Redesigning a nanobody against a bacterial TrpR-like protein

The target is a TrpR-like protein from bacteria.

Target sequence: MAKTERKERSQALYETILKLKDLDECRKFFEDLCTPTELQSMEQRFDVAVYLQQGLVYLDILEKTGASSATISRVRRSMLEGGAGGVVRDIIIREGLDKKD

Starting nanobody: QVQLVETGGGLVQAGGSLRLSCAASGSTYSLLGMGWFRQAPGKEREFVATIALYYGNTYYADSVKGRFTISRDNGKNMVYLQMHSLKPEDTAIYYCAASSRFRLRSAEEANYWGQGTQVTVSS

Structure prediction before any mutation:
Amino acid sequence: MAKTERKERSQALYETILKLKDLDECRKFFEDLCTPTELQSMEQRFDVAVYLQQGLVYLDILEKTGASSATISRVRRSMLEGGAGGVVRDIIIREGLDKKD
Amino acid sequence: QVQLVETGGGLVQAGGSLRLSCAASGSTYSLLGMGWFRQAPGKEREFVATIALYYGNTYYADSVKGRFTISRDNGKNMVYLQMHSLKPEDTAIYYCAASSRFRLRSAEEANYWGQGTQVTVSS
């Protein structure tokens, strides 16, 4: 098989995301670009990230989100080890979603 | 575009209990935080309790912790404040508030307000 060449990552998408004005526009923007399944997967991974940050165990996270243990493990690894993974964790903490009063 | 309606206020003896309800209608899909503030005569409106609607995180003022419980229905259109061990100092107009923020802790963060419901605690 021929080697797959890497393409330089586009910046245009991320610069356009920075121009979104509010939640309604943001939701519609992603609905325009993504299939429902793609959105559900991203939303599930974010929910998993929130529940991991709250300290829930994998069984509880599965019950709340339907995510597989493989998905939960991948989200955990991304939040701890990835170069960009800390951003999601930092935002979750900044917004207070990691706390239960 | 969002309307908030409080019910459940009234007169109660010290040590008693009340349950406040807030119904949200209109374009409610954009709401992320919802809850209660209160204003006693001559005082500024103060934070009481709020809930992050989707994830269920709750936040309480120190003065009400252990006595008040905020909760929501599964549809995220109703929020309740269960008040126990009421004190005369809890006397105030209680306002439902809603926000596009998960953690709604100050009046400046609220996007929508209800009309208020009076709670009076007699000694």

All structures and binding effects described here are computed, not measured.

Trial 1. With p.Tyr55Asn/p.Phe102Trp (numbered sequentially along the chain), predicted affinity falls. In the starting design, our first incumbent, Tyr55 of the CDR2 loop lies against target Phe46, Asp47, Val50, Tyr51 and Leu97 and hydrogen-bonds to Asp47, while Phe102 of CDR3 also touches target Leu97. The variant cannot be placed reliably, so its contacts are unknown. Asparagine may be too small to cover that patch, or tryptophan too bulky for its place.

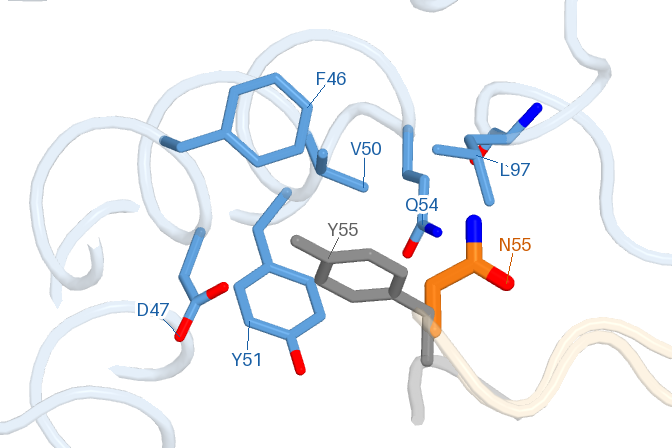
The p.Tyr55Asn change on the incumbent's pose, with the old side chain gray, the new one orange, and target residues including Asp47 and Tyr51 blue. In every panel, a dashed line is a polar contact in that particular model; the text goes by what most predictions agree on, which may be fewer bonds.

Trial 2. The pair p.Tyr55Phe/p.Phe102Lys is predicted to be deleterious. Phenylalanine preserves the ring at binder position 55 but has no hydroxyl to offer target Asp47, and lysine puts a charge where a ring met the nonpolar target Leu97. Either could explain why no dependable pose emerges.

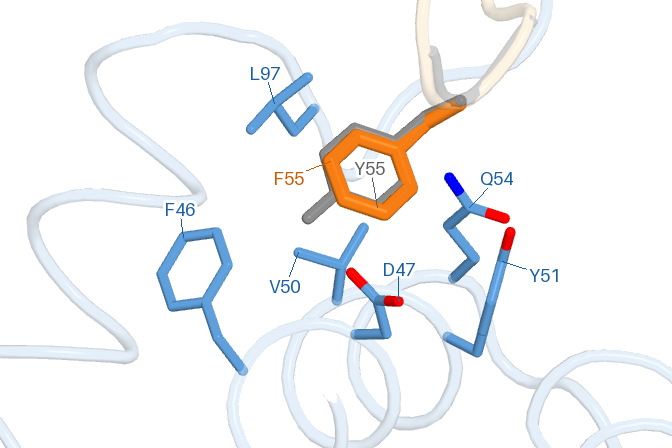
The p.Tyr55Phe change overlaid on the incumbent's pose, near target Asp47, Val50 and Leu97.

Trial 3. Combining p.Tyr55Phe/p.Phe102Leu lowers predicted affinity. Leucine should suit target Leu97 better than lysine does, yet the binding mode remains uncertain. Keeping both binder positions hydrophobic seems insufficient: the hydroxyl at 55, the ring at 102, or both may matter.

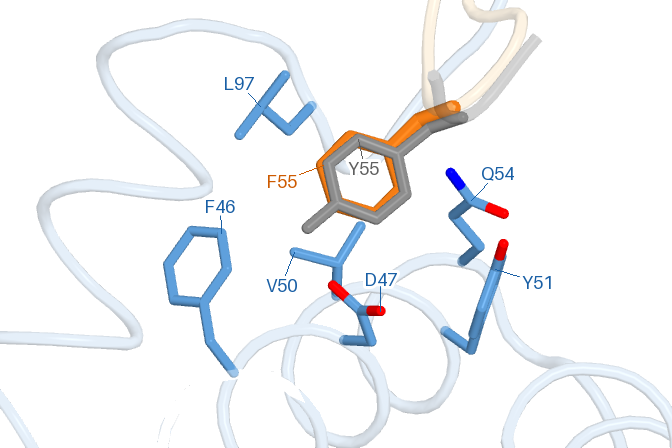
The p.Tyr55Phe change among target Phe46, Asp47 and Leu97.

Trial 4. For p.Tyr55Ile/p.Phe102Tyr, predicted affinity falls. Binder position 102, the neighbour of target Leu97, stays aromatic, while position 55 trades a flat ring for a shorter, branched chain that cannot hydrogen-bond to target Asp47. That looks the greater disturbance, though there is no trustworthy structure to confirm it.

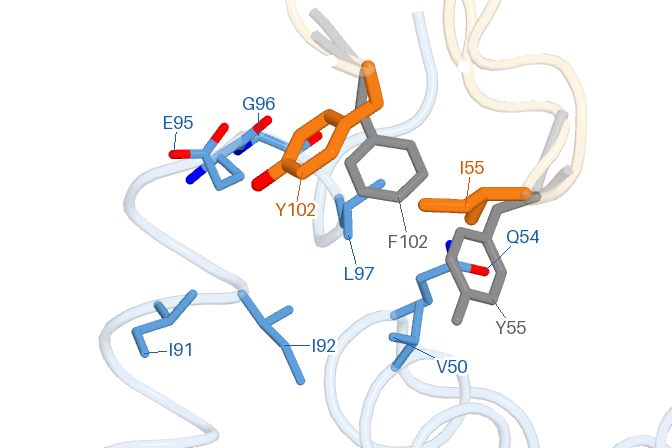
The p.Tyr55Ile/p.Phe102Tyr changes overlaid on the incumbent's pose, with target Val50, Glu95 and Leu97.

Trial 5. The changes p.Tyr54Phe/p.Tyr55Phe are predicted to be deleterious. Both CDR2 tyrosines hydrogen-bond to target Asp47 in the incumbent. The variant lacks only their two hydroxyls, yet finds no convincing placement. This suggests that the carboxylate needs a polar partner, since covering a charge without one is costly.

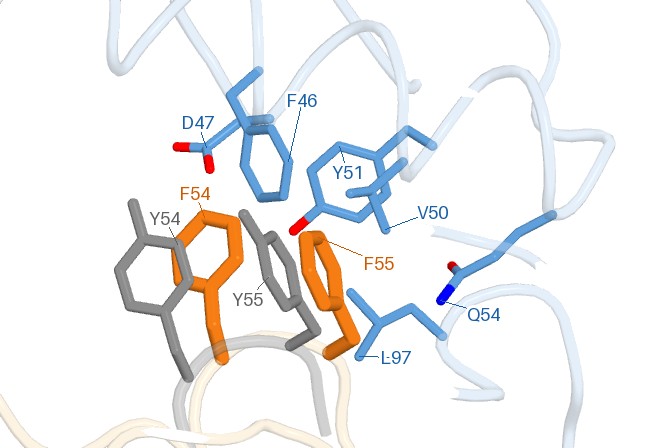
The p.Tyr54Phe/p.Tyr55Phe changes beside target Asp47 and Tyr51.

Trial 6. Under p.Tyr55Phe/p.Tyr59Thr, predicted affinity drops. The incumbent's Tyr59, in CDR2, hydrogen-bonds to the backbone of target Gly96, probably beyond threonine's reach. The variant's contacts are unresolved, however, and the missing hydroxyl at position 55 could equally be responsible.

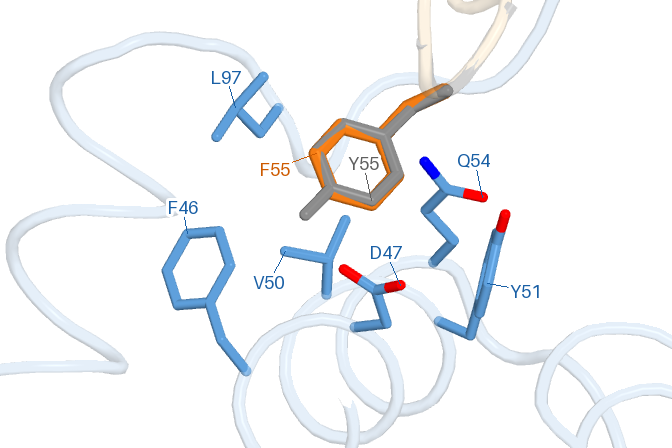
The p.Tyr55Phe change with target Asp47, Val50 and Tyr51.

Trial 7. Introducing p.Tyr55Arg/p.Phe102Arg is predicted to be deleterious. Arginine at binder position 55 could in principle pair with target Asp47, but no reliable complex is obtained. Two flexible, charged chains are probably poor substitutes for the rings that meet target Leu97.

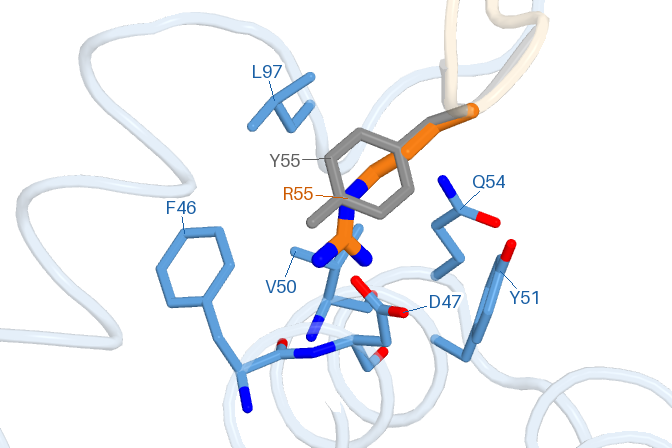
The p.Tyr55Arg change overlaid on the incumbent's pose, near target Phe46, Asp47 and Val50.

Trial 8. With p.Tyr55Arg/p.Phe102Leu, predicted affinity again falls below the incumbent's. Offering target Leu97 a nonpolar partner at binder position 102 does not restore a well-defined pose. This fits the idea that arginine cannot reproduce the broad packing of Tyr55, although leucine may carry its own cost.

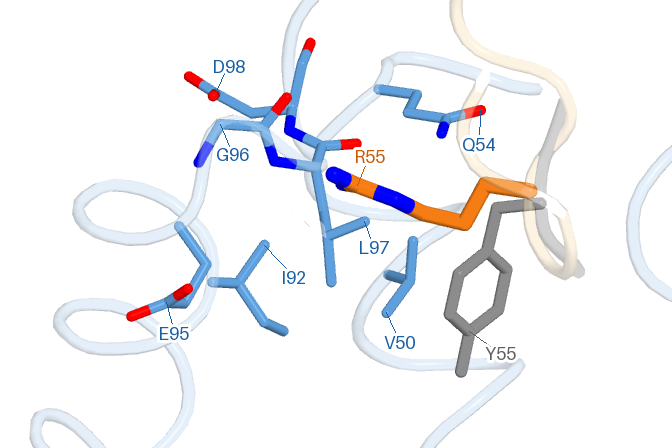
The p.Tyr55Arg change overlaid on the incumbent's pose, with target Val50, Gln54 and Leu97.

Trial 9. The combination p.Tyr29Asn/p.Tyr55His is predicted to be deleterious. In the incumbent, Tyr29 of CDR1 rests against target Asp24, and asparagine offers less surface there. Histidine retains a ring and a hydrogen-bond donor, but may be too short to reach target Asp47 as Tyr55 does. The modelled placement is too uncertain to check either idea.

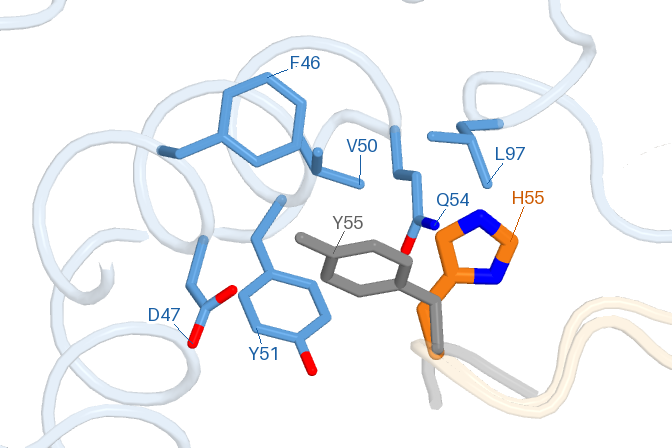
The p.Tyr55His change overlaid on the incumbent's pose, beside target Asp47 and Tyr51.

Trial 10. After p.Tyr54Gln/p.Tyr55Ser, predicted affinity falls. Both new side chains can form hydrogen bonds, but the two rings that lay against target Asp47 are gone, and the variant has no clear pose. Read with trial 5, this suggests that neither rings alone nor these polar groups alone satisfy the site.

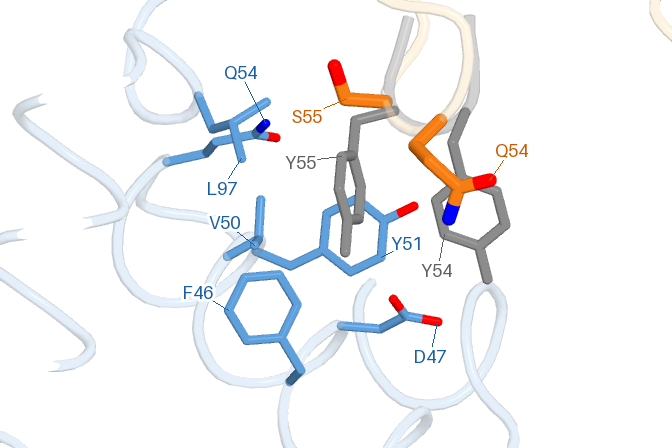
The p.Tyr54Gln/p.Tyr55Ser changes overlaid on the incumbent's pose, near target Phe46, Asp47 and Val50.

Trial 11. With p.Tyr59Phe/p.Arg101Lys, predicted affinity rises. Binder position 59 gives up its hydrogen bond to the backbone of target Gly96 and instead lies against target Lys99, whose long hydrocarbon stem can suit a nonpolar ring. Position 101, in CDR3, makes no persistent target contact before or after. Phe59 is thus the easier change to rationalize, but the trial does not separate them. Both pass into the new incumbent.

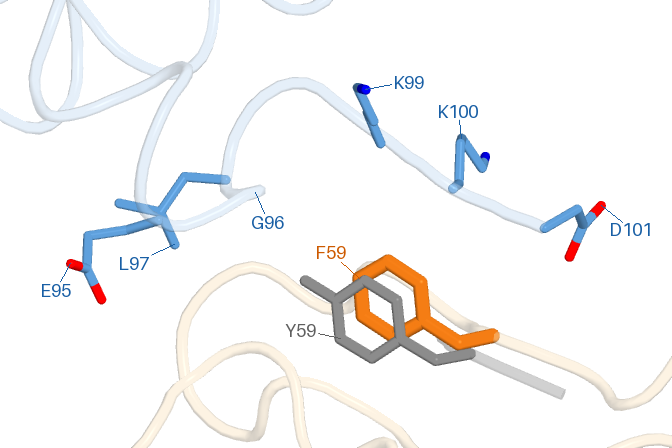
The p.Tyr59Phe change with target Gly96, Lys99 and Lys100.

Trial 12. The pair p.Asn57Arg/p.Thr58Gly is predicted to be strongly deleterious. In the incumbent's CDR2, Asn57 hydrogen-bonds to target Gln54 and the backbone of target Leu97 and Lys99, while Thr58 pairs backbone to backbone with target Asp101. No credible pose is found for the variant. Arginine is probably too long for this compact network, and glycine may loosen the backbone that presents it.

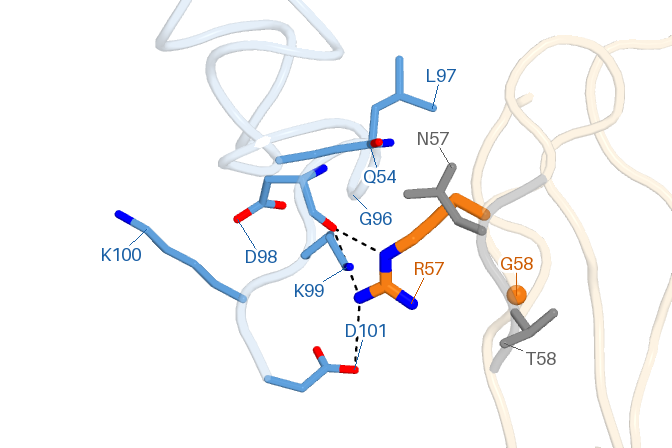
The p.Asn57Arg/p.Thr58Gly changes beside target Gln54, Leu97, Lys99 and Asp101.

Trial 13. For p.Tyr55Ala/p.Arg103Thr, predicted affinity falls sharply. Alanine strips binder position 55 of both ring and hydroxyl, whereas Arg103 in CDR3 only grazes target Glu95 and Gly96 in the incumbent. Losing the tyrosine seems the likelier cause, but the changes come together and the variant's geometry is undetermined.

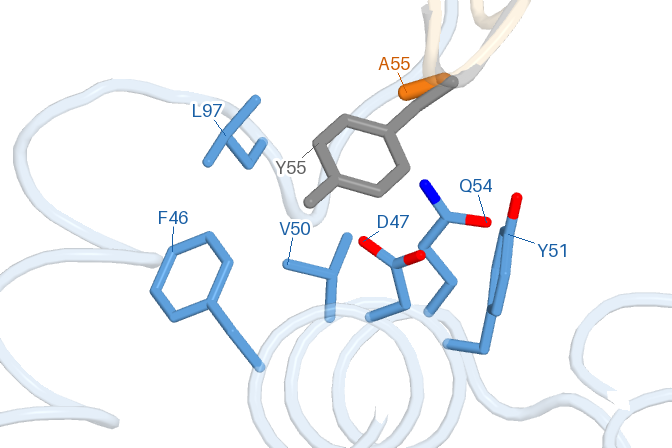
The p.Tyr55Ala change overlaid on the incumbent's pose, among target Phe46, Asp47 and Tyr51.

Trial 14. Introducing p.Tyr29Arg/p.Asn57Tyr brings a large fall in predicted affinity. In this incumbent, Tyr29 leans on target Arg27, so an arginine there might be repelled. A bulky tyrosine at binder position 57 is also unlikely to reproduce asparagine's bonds to the target backbone. Without a dependable pose, both explanations remain tentative.

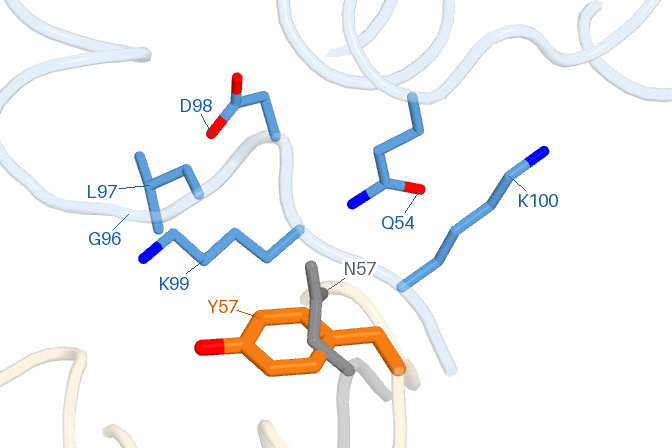
The p.Asn57Tyr change near target Gln54, Leu97 and Lys99.

Trial 15. The changes p.Ser30Ile/p.Tyr54Arg are predicted to be beneficial. Where binder Tyr54 touched and hydrogen-bonded to target Asp47, Arg54 forms a salt bridge, plausibly a better match for the negative charge. Position 30 in CDR1 only brushes target Leu23, whether as serine or isoleucine, though a contribution cannot be excluded. The gain comes despite binder Phe59 losing its contact with target Lys99, and both changes join the incumbent.

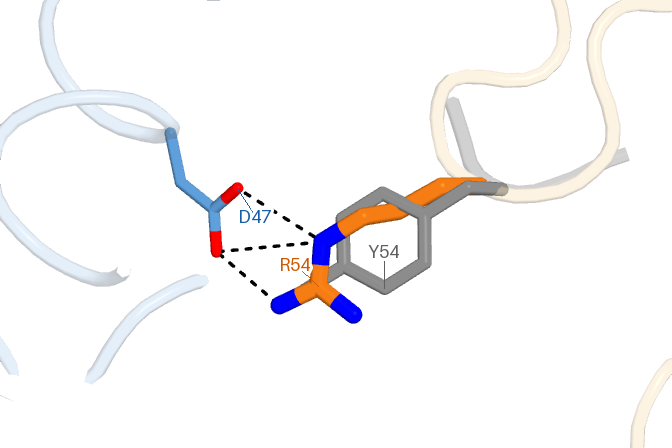
The p.Tyr54Arg change beside target Asp47.

Trial 16. With p.Arg54His/p.Phe102Tyr, predicted affinity falls. Binder His54 touches and hydrogen-bonds to target Asp47, much as the original tyrosine did, but the salt bridge is gone. Binder Tyr102 keeps the contact with target Leu97, while binder Asn57 stops packing against that residue. A preference for positive charge at position 54 fits both this trial and trial 15, although the added hydroxyl at 102 may also cost something.

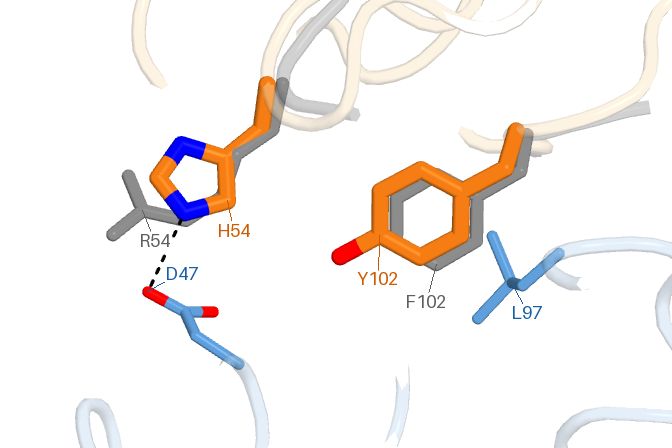
The p.Arg54His/p.Phe102Tyr changes with target Asp47 and Leu97.

Trial 17. Under p.Thr58Pro/p.Arg103Phe, predicted affinity rises greatly, and both changes are kept. Binder Arg103 only skimmed target Arg94 and Glu95, whereas Phe103 settles against target Gly96 and Leu97, an uncharged surface suited to a ring. Binder Pro58 gives up threonine's hydrogen bonds to the backbone of target Lys100 and packs against that residue instead, retaining the backbone bond to target Asp101. Proline may also stiffen this stretch of CDR2. Elsewhere, binder Phe59 gains contacts with target Lys99 and Lys100, and binder Phe102 with target Glu95, while binder Asn57 loses packing against target Leu97 and Lys99. Broader coverage of the target's terminal loop plausibly explains the rise, but neither change can be credited alone.

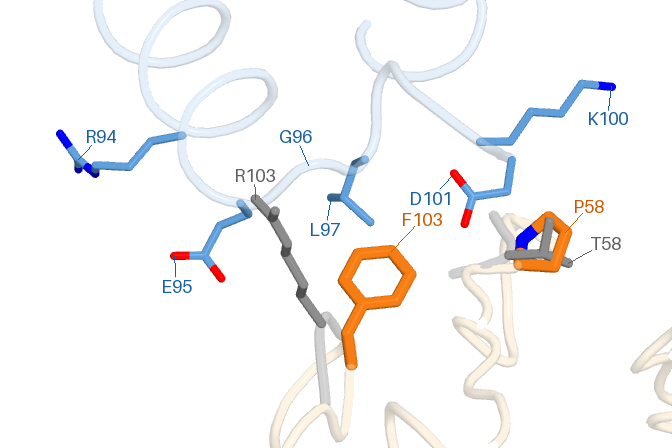
The p.Thr58Pro/p.Arg103Phe changes with target Gly96, Leu97, Lys100 and Asp101.

The best design overall comes from trial 17 and carries p.Ser30Ile/p.Tyr54Arg/p.Thr58Pro/p.Tyr59Phe/p.Arg101Lys/p.Arg103Phe. Its predicted affinity is far above that of the starting nanobody, and its interface is modelled with moderate confidence.

Final nanobody: QVQLVETGGGLVQAGGSLRLSCAASGSTYILLGMGWFRQAPGKEREFVATIALRYGNPFYADSVKGRFTISRDNGKNMVYLQMHSLKPEDTAIYYCAASSKFFLRSAEEANYWGQGTQVTVSS

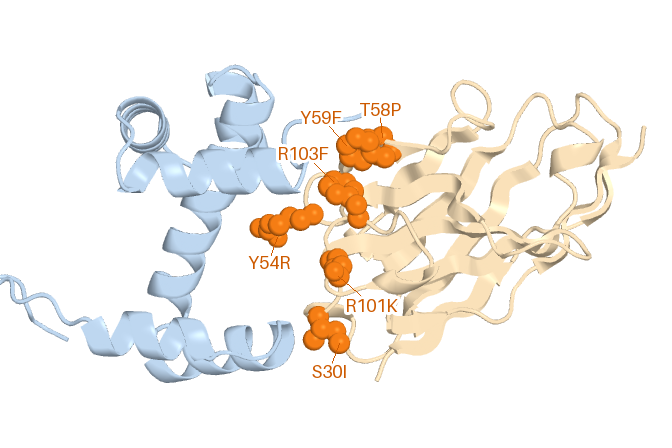
The final complex, with the target pale blue, the binder pale orange, and side chains that differ from the start as orange spheres.

The predictions favor a binder that holds both the target helix around Asp47 and the terminal loop from Gly96 to Asp101. At the helix, they favor tyrosine at binder position 55, which combines broad packing with a hydrogen bond, next to a positively charged arginine at 54 that pairs with target Asp47. Every variant lacking Tyr55 has lower predicted affinity, though each also carries a second change.

Along the target loop, the favored binder has a small, polar asparagine at 57 to bond with the backbone, proline at 58, and nonpolar rings at 59, 102 and 103. In the final model, framework Tyr60 and Lys65 also hold target Asp101, through a backbone hydrogen bond and a salt bridge respectively, and binder Leu32 and Ser100 meet target Leu23; none of these four is tested by a change. Binder Tyr29 contacts target Asp24 and Arg27, while the contacts reveal no clear role for binder Ile30 or Lys101.

The predictions argue against removing the ring or hydroxyl of binder Tyr55, crowding position 57 with a large side chain, or leaving target Asp47 without a polar partner. With less certainty, they also discourage replacing binder Tyr29 or Phe102, or placing glycine at 58.